# Mutating a nanobody against a DUF3237 protein

The starting design was a nanobody (VHH) that sat with all three CDRs against a surface made mostly of strands. Its target was a DUF3237 domain-containing protein from Actinomycetota.

Target sequence: MPTLTSLCTIVVTLDFTPIGKVGTGLRIDVPFSGVATSSHWDGERPVEGVDYVTIDGNGIQQLDIRGRIGTGKEVVSYRAVGRGNEAGPMELLVFETANEELAHLNSTIAVAVGSVDGNQLTLDVSAVER

Starting nanobody: QVQLVESGGGLVQAGGSLRLSCAASGSIDFFYEMGWYRQAPGKQRELVAAIRFNGQTKYGDFVKGRFTISRGNAKNTVYLQMNSLSVEDTAVYYCAASPFPYLPKDPDYWGQGTQVTVSS

Numbering runs sequentially along each chain and follows no antibody scheme. The structures and binding effects here are a prediction model's plausible guesses, and none was measured.

In CDR1, Asp29 made a backbone-to-backbone hydrogen bond with target Lys21, and Phe30 lay along target Pro18, Ile19 and Gly20. The nanobody's Tyr32 and Phe53 both leaned on target Leu26 and Ile55, while its Asn54 hydrogen-bonded to the backbone of target Gly57. From CDR3, Phe100 reached a hydrophobic patch formed by target Phe16, Ile28, Val30 and Val53.

Each step mutated the template, meaning the best design so far, and was compared with it.

## 1. Arg52→Asn and Phe53→Ile

In CDR2, Arg52 formed a salt bridge with target Glu86. Phe53 rested against target Gly25, Leu26 and Ile55, and its backbone hydrogen-bonded to target Lys21.

Computed binding went down sharply, and the start remained the template. The variant could not be placed reliably on the target. Losing the charge, the ring or both could have been responsible.

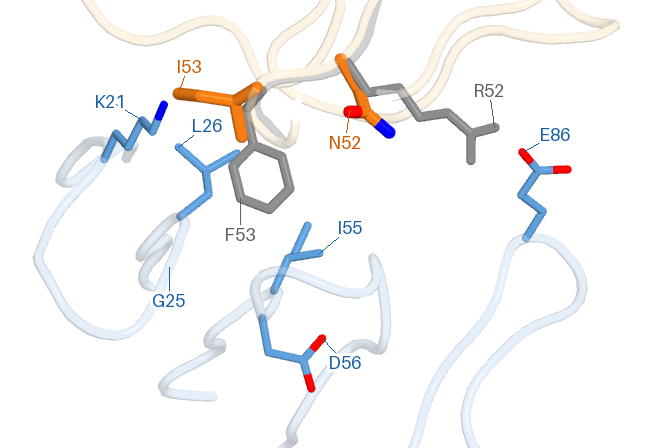
Arg52→Asn and Phe53→Ile laid onto the template's pose, with old side chains gray, new ones orange, and target residues including Lys21, Leu26, Ile55 and Glu86 blue. In every panel, a dashed line is a polar contact in that particular model; the description keeps to bonds found in a majority of the models.

## 2. Phe53→Met and Gln56→Leu

This step replaced the ring beside target Leu26 and Ile55 with a flexible chain. It also changed Gln56, which only grazed target Asn58.

The pair scored far below the template and was dropped. No dependable binding mode emerged. Methionine may be a poor substitute for a flat ring here, although the second mutation clouds that reading.

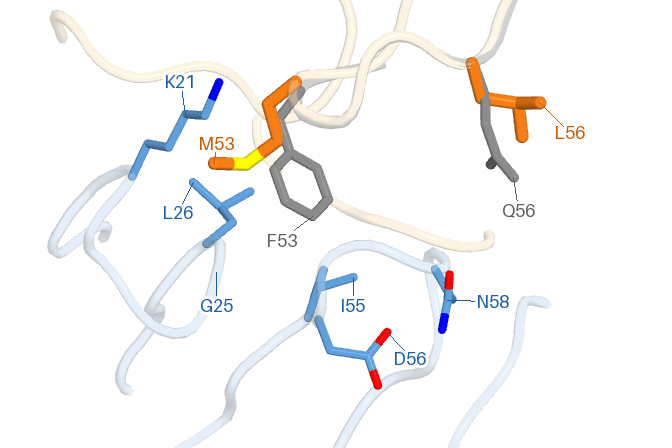
Phe53→Met and Gln56→Leu overlaid on the template's pose, near target Leu26, Ile55 and Asn58.

## 3. Leu103→Phe

Leu103, in CDR3, lay against Glu86 in a target loop.

The mutation was predicted to be harmless but no real help, so leucine stayed. The new ring touched target Phe16, Gly118 and Asn119 instead, which suggests an exchange of contacts of similar worth.

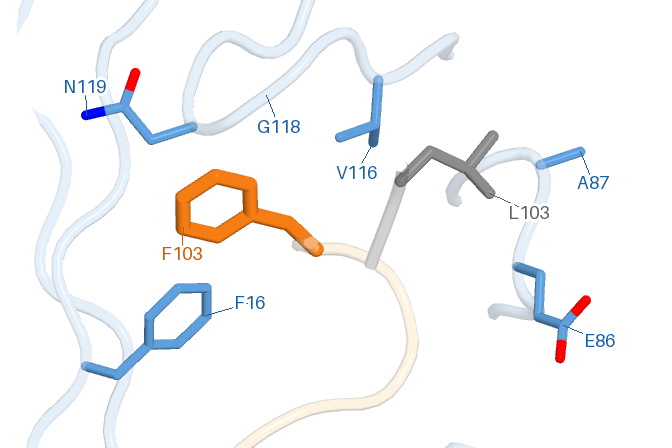
Leu103→Phe among target Phe16, Glu86, Gly118 and Asn119.

## 4. Phe31→Val and Gln56→His

Both original residues were peripheral: Phe31 brushed target Leu26, and Gln56 brushed target Asn58.

Together the mutations were predicted to be very harmful, and neither was kept. The variant's placement was uncertain, which such faint contacts do not explain. Phe31 might have supported the shape of CDR1.

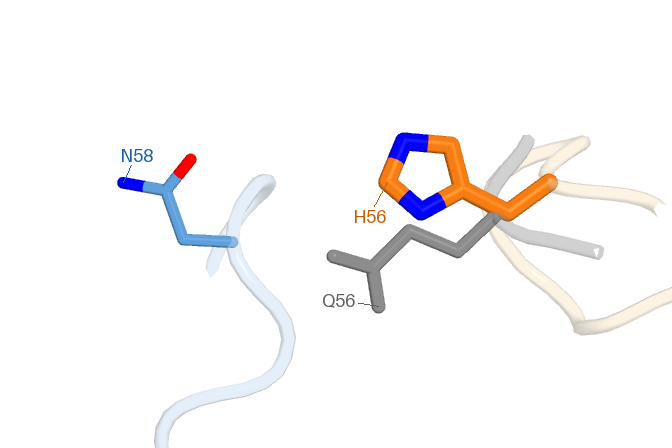
Gln56→His beside target Asn58.

## 5. Pro99→Leu

Pro99 sat in CDR3 next to Phe100 and made only glancing contact with target Ile28.

Computed binding went up, and Leu99 entered the template. The leucine settled against target Phe16 and Pro18. Further along the loop, Phe100 gained contact with target Gln61, Tyr102 reached target Glu86, and Leu103 formed a backbone-to-backbone hydrogen bond with that glutamate.

As the only mutation, Leu99 gets the credit. Its longer side chain probably covered hydrophobic surface that proline could not reach, and removing proline's backbone constraint may have let the loop fit more closely.

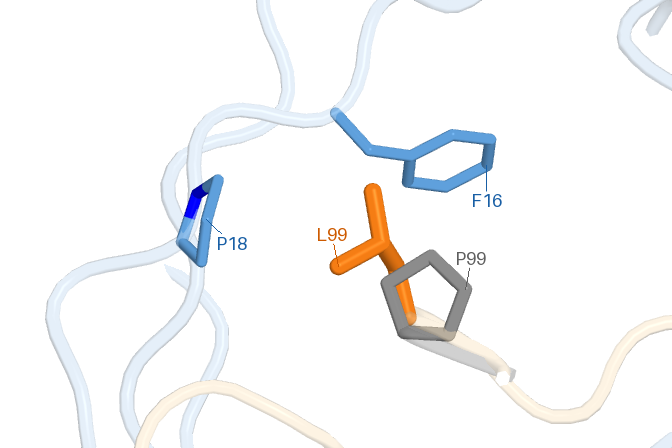
Pro99→Leu with target Phe16 and Pro18.

## 6. Phe31→Leu, Leu99→Met and Pro104→Lys

Leu99 covered target Phe16 and Pro18. Phe31 had marginal contact with target Leu26, as did Pro104 with target Asp117 and Gly118.

This variant scored far below the template and was set aside. The nanobody shifted, leaving Leu31 without a steady partner, Met99 just grazing target Leu26, and Lys104 skimming target Glu86 and Asn119. Tyr102 picked up target Val30, Val53 and a hydrogen bond to target Asp51, but Asp29 and Phe53 both lost their hydrogen bonds to target Lys21. The losses presumably outweighed the gains, though no single mutation can be blamed.

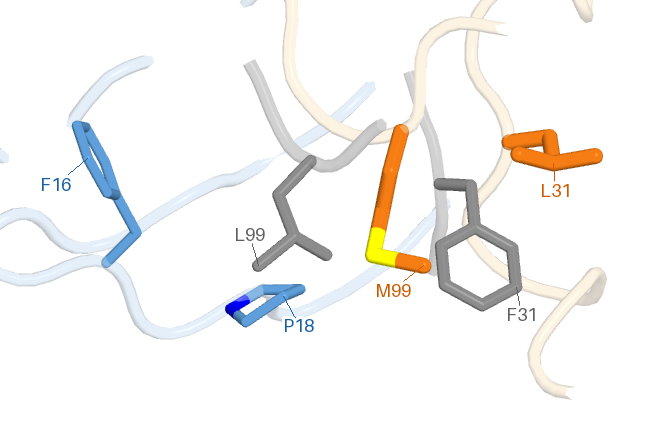
Leu99→Met and Phe31→Leu, shown with target Phe16 and Pro18.

## 7. Phe53→Ile and Pro101→Lys

In this template Phe53 touched target Gly25, Leu26, Ile55 and Asp56, and Pro101 also pressed on target Ile55.

Computed binding fell steeply, so the template stood. There was no trustworthy pose to inspect. Besides removing the ring, the pair put a charge where proline had met a hydrophobic side chain, and either change could have been costly.

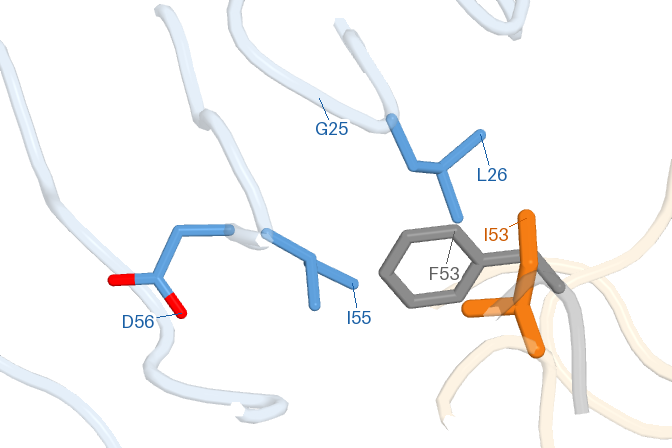
Phe53→Ile with target Gly25, Leu26, Ile55 and Asp56.

## 8. Asn54→Asp, Leu99→Gly and Leu103→Phe

Asn54 hydrogen-bonded to the backbone of target Gly57, Leu99 lay on target Phe16 and Pro18, and Leu103 paired its backbone with that of target Glu86.

The combination was predicted to be strongly harmful and was discarded. It gave no well-defined complex. Phe103 had been neutral in the earlier template, so suspicion falls more on the other two. Glycine removes the leucine's packing and loosens the loop, while aspartate lacks the amide with which asparagine can donate a hydrogen bond.

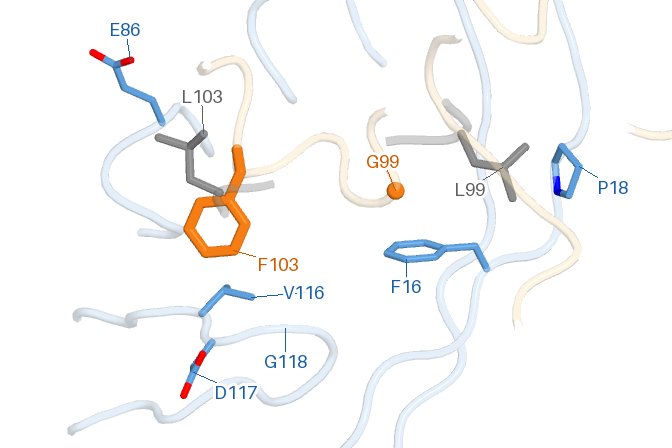
Leu103→Phe and Leu99→Gly near target Phe16, Pro18, Glu86 and Gly118.

## 9. Asn54→Thr and Phe100→Glu

Asn54 held target Gly57, and Phe100 nestled among target Phe16, Ile28, Val53, Ile55 and Gln61.

The variant scored far below the template, which was retained. Its position on the target was unresolved. Burying a carboxylate in a largely hydrophobic patch is the likelier problem, though threonine may also have disturbed the bond to target Gly57.

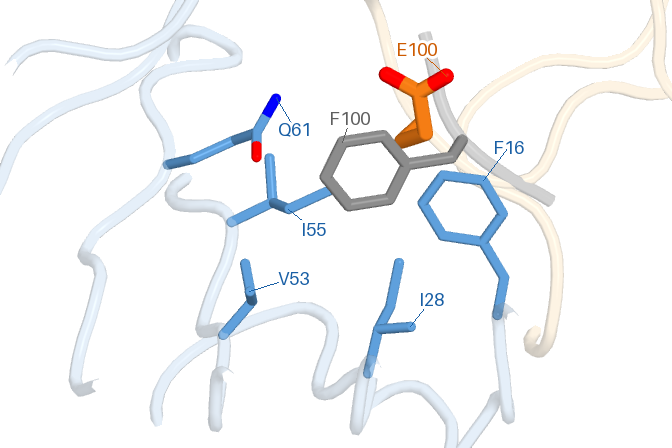
Phe100→Glu amid target Phe16, Ile28, Val53, Ile55 and Gln61.

## 10. Asp29→Glu and Phe53→Leu

Asp29 and Phe53 both hydrogen-bonded to target Lys21 through their backbones, and the Phe53 ring covered target Leu26 and Ile55.

Computed binding went down a long way, and both mutations were dropped. No convincing pose was found. Glutamate keeps the charge and could in principle make the same backbone bond, so the lost ring seems the more plausible cause.

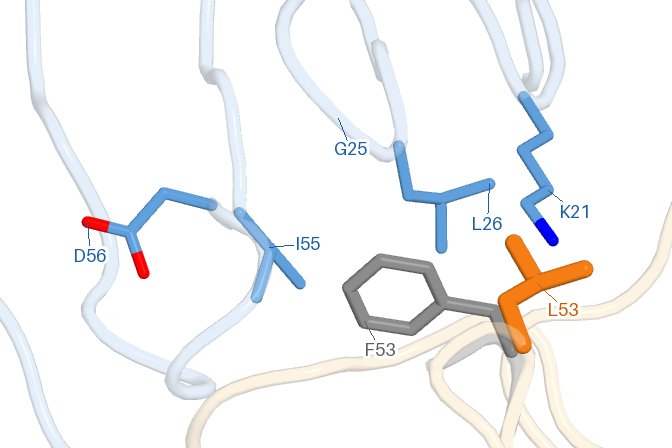
Phe53→Leu laid onto the template's pose, with target Lys21, Gly25, Leu26, Ile55 and Asp56.

## 11. Phe30→Leu, Leu103→Pro and Lys105→Arg

Phe30 stretched across target Pro18, Ile19 and Gly20. Leu103 touched target Glu86 and bonded to its backbone, and in this template Lys105 formed a salt bridge with the same glutamate.

The trio was predicted to be helpful, and all three joined Leu99 in the template. Leu30 touched only target Pro18, Pro103 stayed against target Glu86 without the hydrogen bond, and Arg105 lay on target Phe16. Tyr102 lost contact with target Phe16 and Glu86.

With so much lost, the contacts do not readily explain the gain. Arginine's flat, charged end can sit favorably on an aromatic ring, and proline may have stiffened the loop, but neither was tested alone.

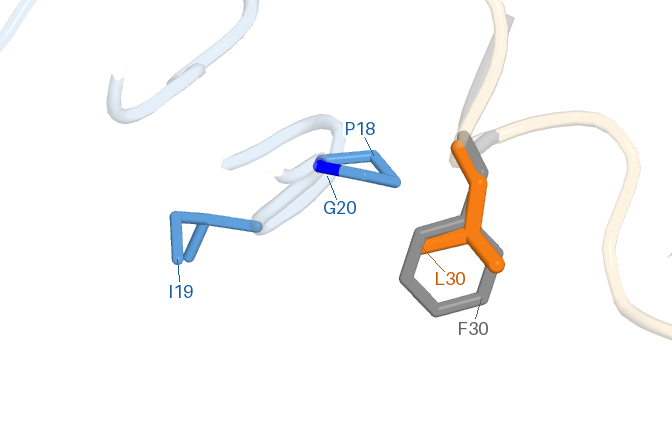
Phe30→Leu alongside target Pro18, Ile19 and Gly20.

## 12. Pro103→His

Pro103 rested on target Glu86 and, being a proline, had no backbone NH to donate.

Computed binding was essentially unchanged, and proline stayed. His103 restored the backbone hydrogen bond with target Glu86, Pro104 gained one with target Gly118, and Tyr102 touched target Glu86 and Gly88. The added contacts may have been offset by the loss of proline's rigidity.

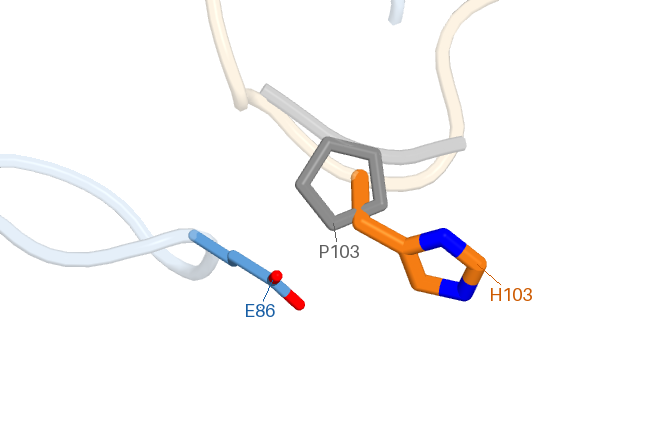
Pro103→His next to target Glu86.

## 13. Leu30→Ile, Tyr32→His and Phe53→Leu

Leu30 contacted target Pro18, while Tyr32 and Phe53 shared target Leu26 and Ile55.

These mutations were predicted to be very harmful as a set, and none was carried forward. The nanobody had no reliable placement. Shrinking both aromatic residues probably weakened the cover over their shared hydrophobic patch, though Ile30 may have contributed.

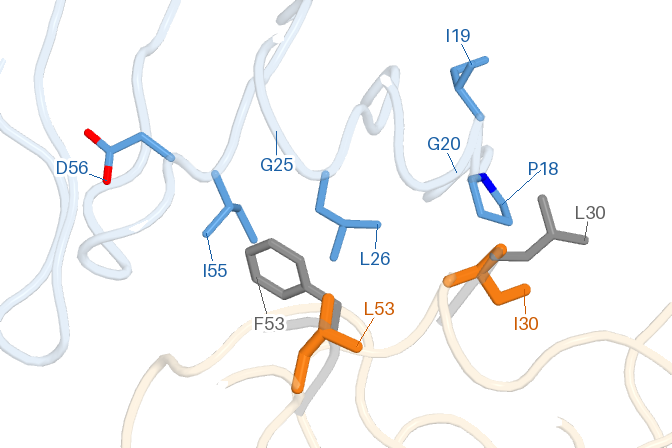
Phe53→Leu and Leu30→Ile with target residues including Pro18, Leu26 and Ile55.

## 14. Phe53→Ile

Here only Phe53 changed. It had been bonded through its backbone to target Lys21 and seated against target Gly25, Leu26, Ile55 and Asp56.

The single mutant scored far below the template and was rejected. It could not be positioned with confidence, so this mutation might alone account for steps 1 and 7. Hydrophobicity was apparently not enough: a broad, flat ring likely spans this surface as an aliphatic chain cannot. That also fits the methionine and leucine variants.

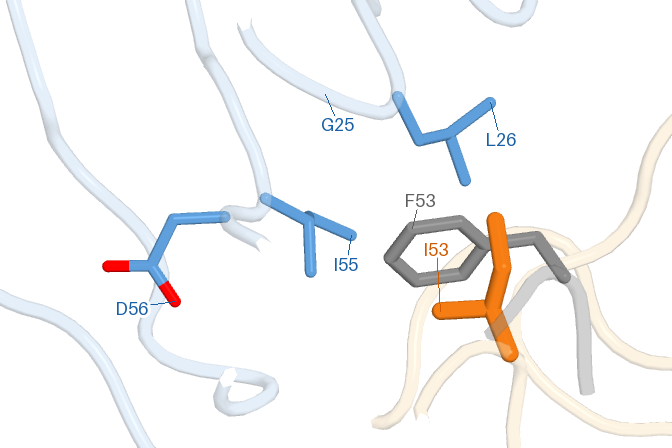
Phe53→Ile beside target Gly25, Leu26, Ile55 and Asp56.

## 15. Pro103→Arg and Pro104→Asn

Pro103 leaned on target Glu86, and Pro104 only skimmed target Val116, Asp117 and Gly118.

Computed binding went up, and the double mutant became the template. Arg103 made backbone-to-backbone hydrogen bonds with target Glu86 and Gly118 and touched target Ala87. Asn104 hydrogen-bonded to target Asp117. Tyr102 regained target Phe16 and Glu86, and Arg105 added contact with target Gly118.

Replacing both prolines may have freed CDR3 to bridge the two target loops. Backbone bonds to both had brought no gain in step 12, so the new side chains may matter too, although their shares cannot be separated.

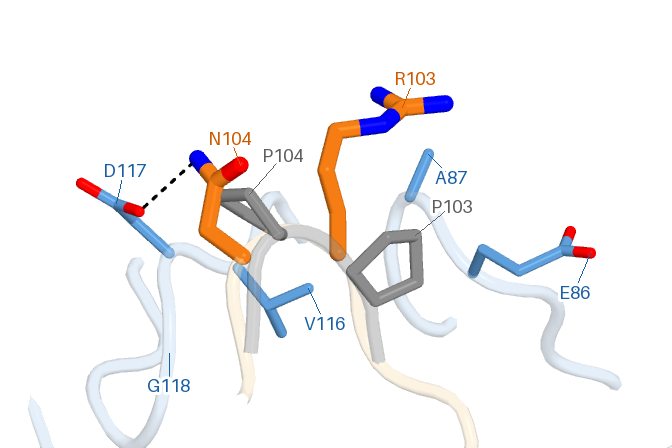
Pro103→Arg and Pro104→Asn with target Glu86, Ala87, Val116, Asp117 and Gly118.

## 16. Phe53→Ile, Arg103→Ala and Arg105→Val

Phe53 still lay on target Leu26 and Ile55, and Arg103 linked target Glu86 and Gly118. Arg105 touched target Phe16 and Gly118 and hydrogen-bonded to target Asn119.

The variant scored far below the template and was not kept. No credible pose remained. Given step 14, Ile53 was probably sufficient, so the result says little about either arginine.

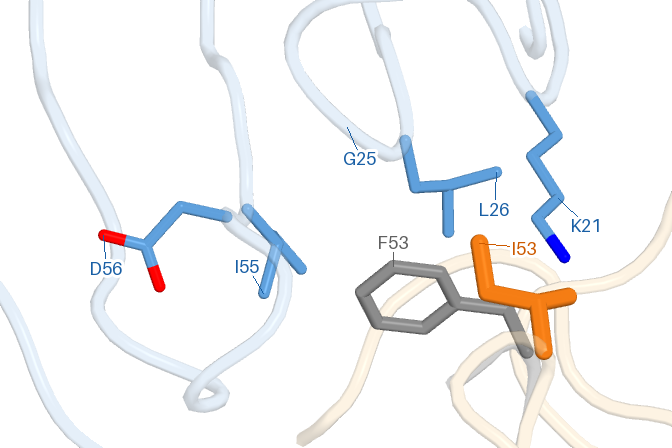
Phe53→Ile superimposed on the template's pose, near target Lys21, Leu26 and Ile55.

## The best design and what the target wants

The best design was the template from step 15: QVQLVESGGGLVQAGGSLRLSCAASGSIDLFYEMGWYRQAPGKQRELVAAIRFNGQTKYGDFVKGRFTISRGNAKNTVYLQMNSLSVEDTAVYYCAASLFPYRNRDPDYWGQGTQVTVSS

It carried Phe30→Leu, Pro99→Leu, Leu103→Arg, Pro104→Asn and Lys105→Arg. Its computed binding was far above the start's, and its interface was predicted with confidence.

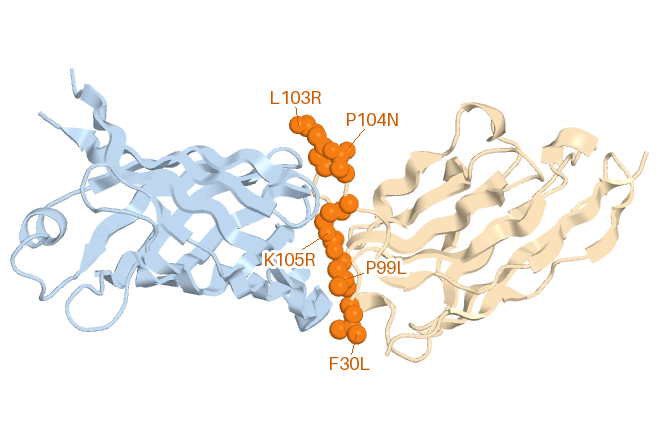
The final complex, with the target pale blue, the nanobody pale orange, and side chains that differ from the start as orange spheres.

The predictions favor a binder that covers the hydrophobic surface of the target's strands. The clearest cases were Phe53 on target Leu26 and Ile55, and Leu99 on target Phe16 and Pro18, each supported by a single mutation. The aromatic Tyr32 and Phe100 also look worth keeping, along with Pro101, although they were changed only in combinations.

Around that core, the favored design made hydrogen bonds from the backbones of residues 29 and 53 to target Lys21, and from Asn54 to target Gly57. In CDR3, the backbone of residue 103 met target Glu86 and Gly118, Asn104 met target Asp117, and Arg105 met target Asn119. Position 103 appeared to tolerate quite different side chains. The starting salt bridge from Arg52 was not among the final contacts, and framework Arg71 sat near target Lys21, a possible repulsion that went untested.

Above all, the predictions argue against an aliphatic residue at position 53. More tentatively, they disfavor a charge at 100 or 101, glycine or methionine at 99, and smaller replacements for the rings at 31 and 32.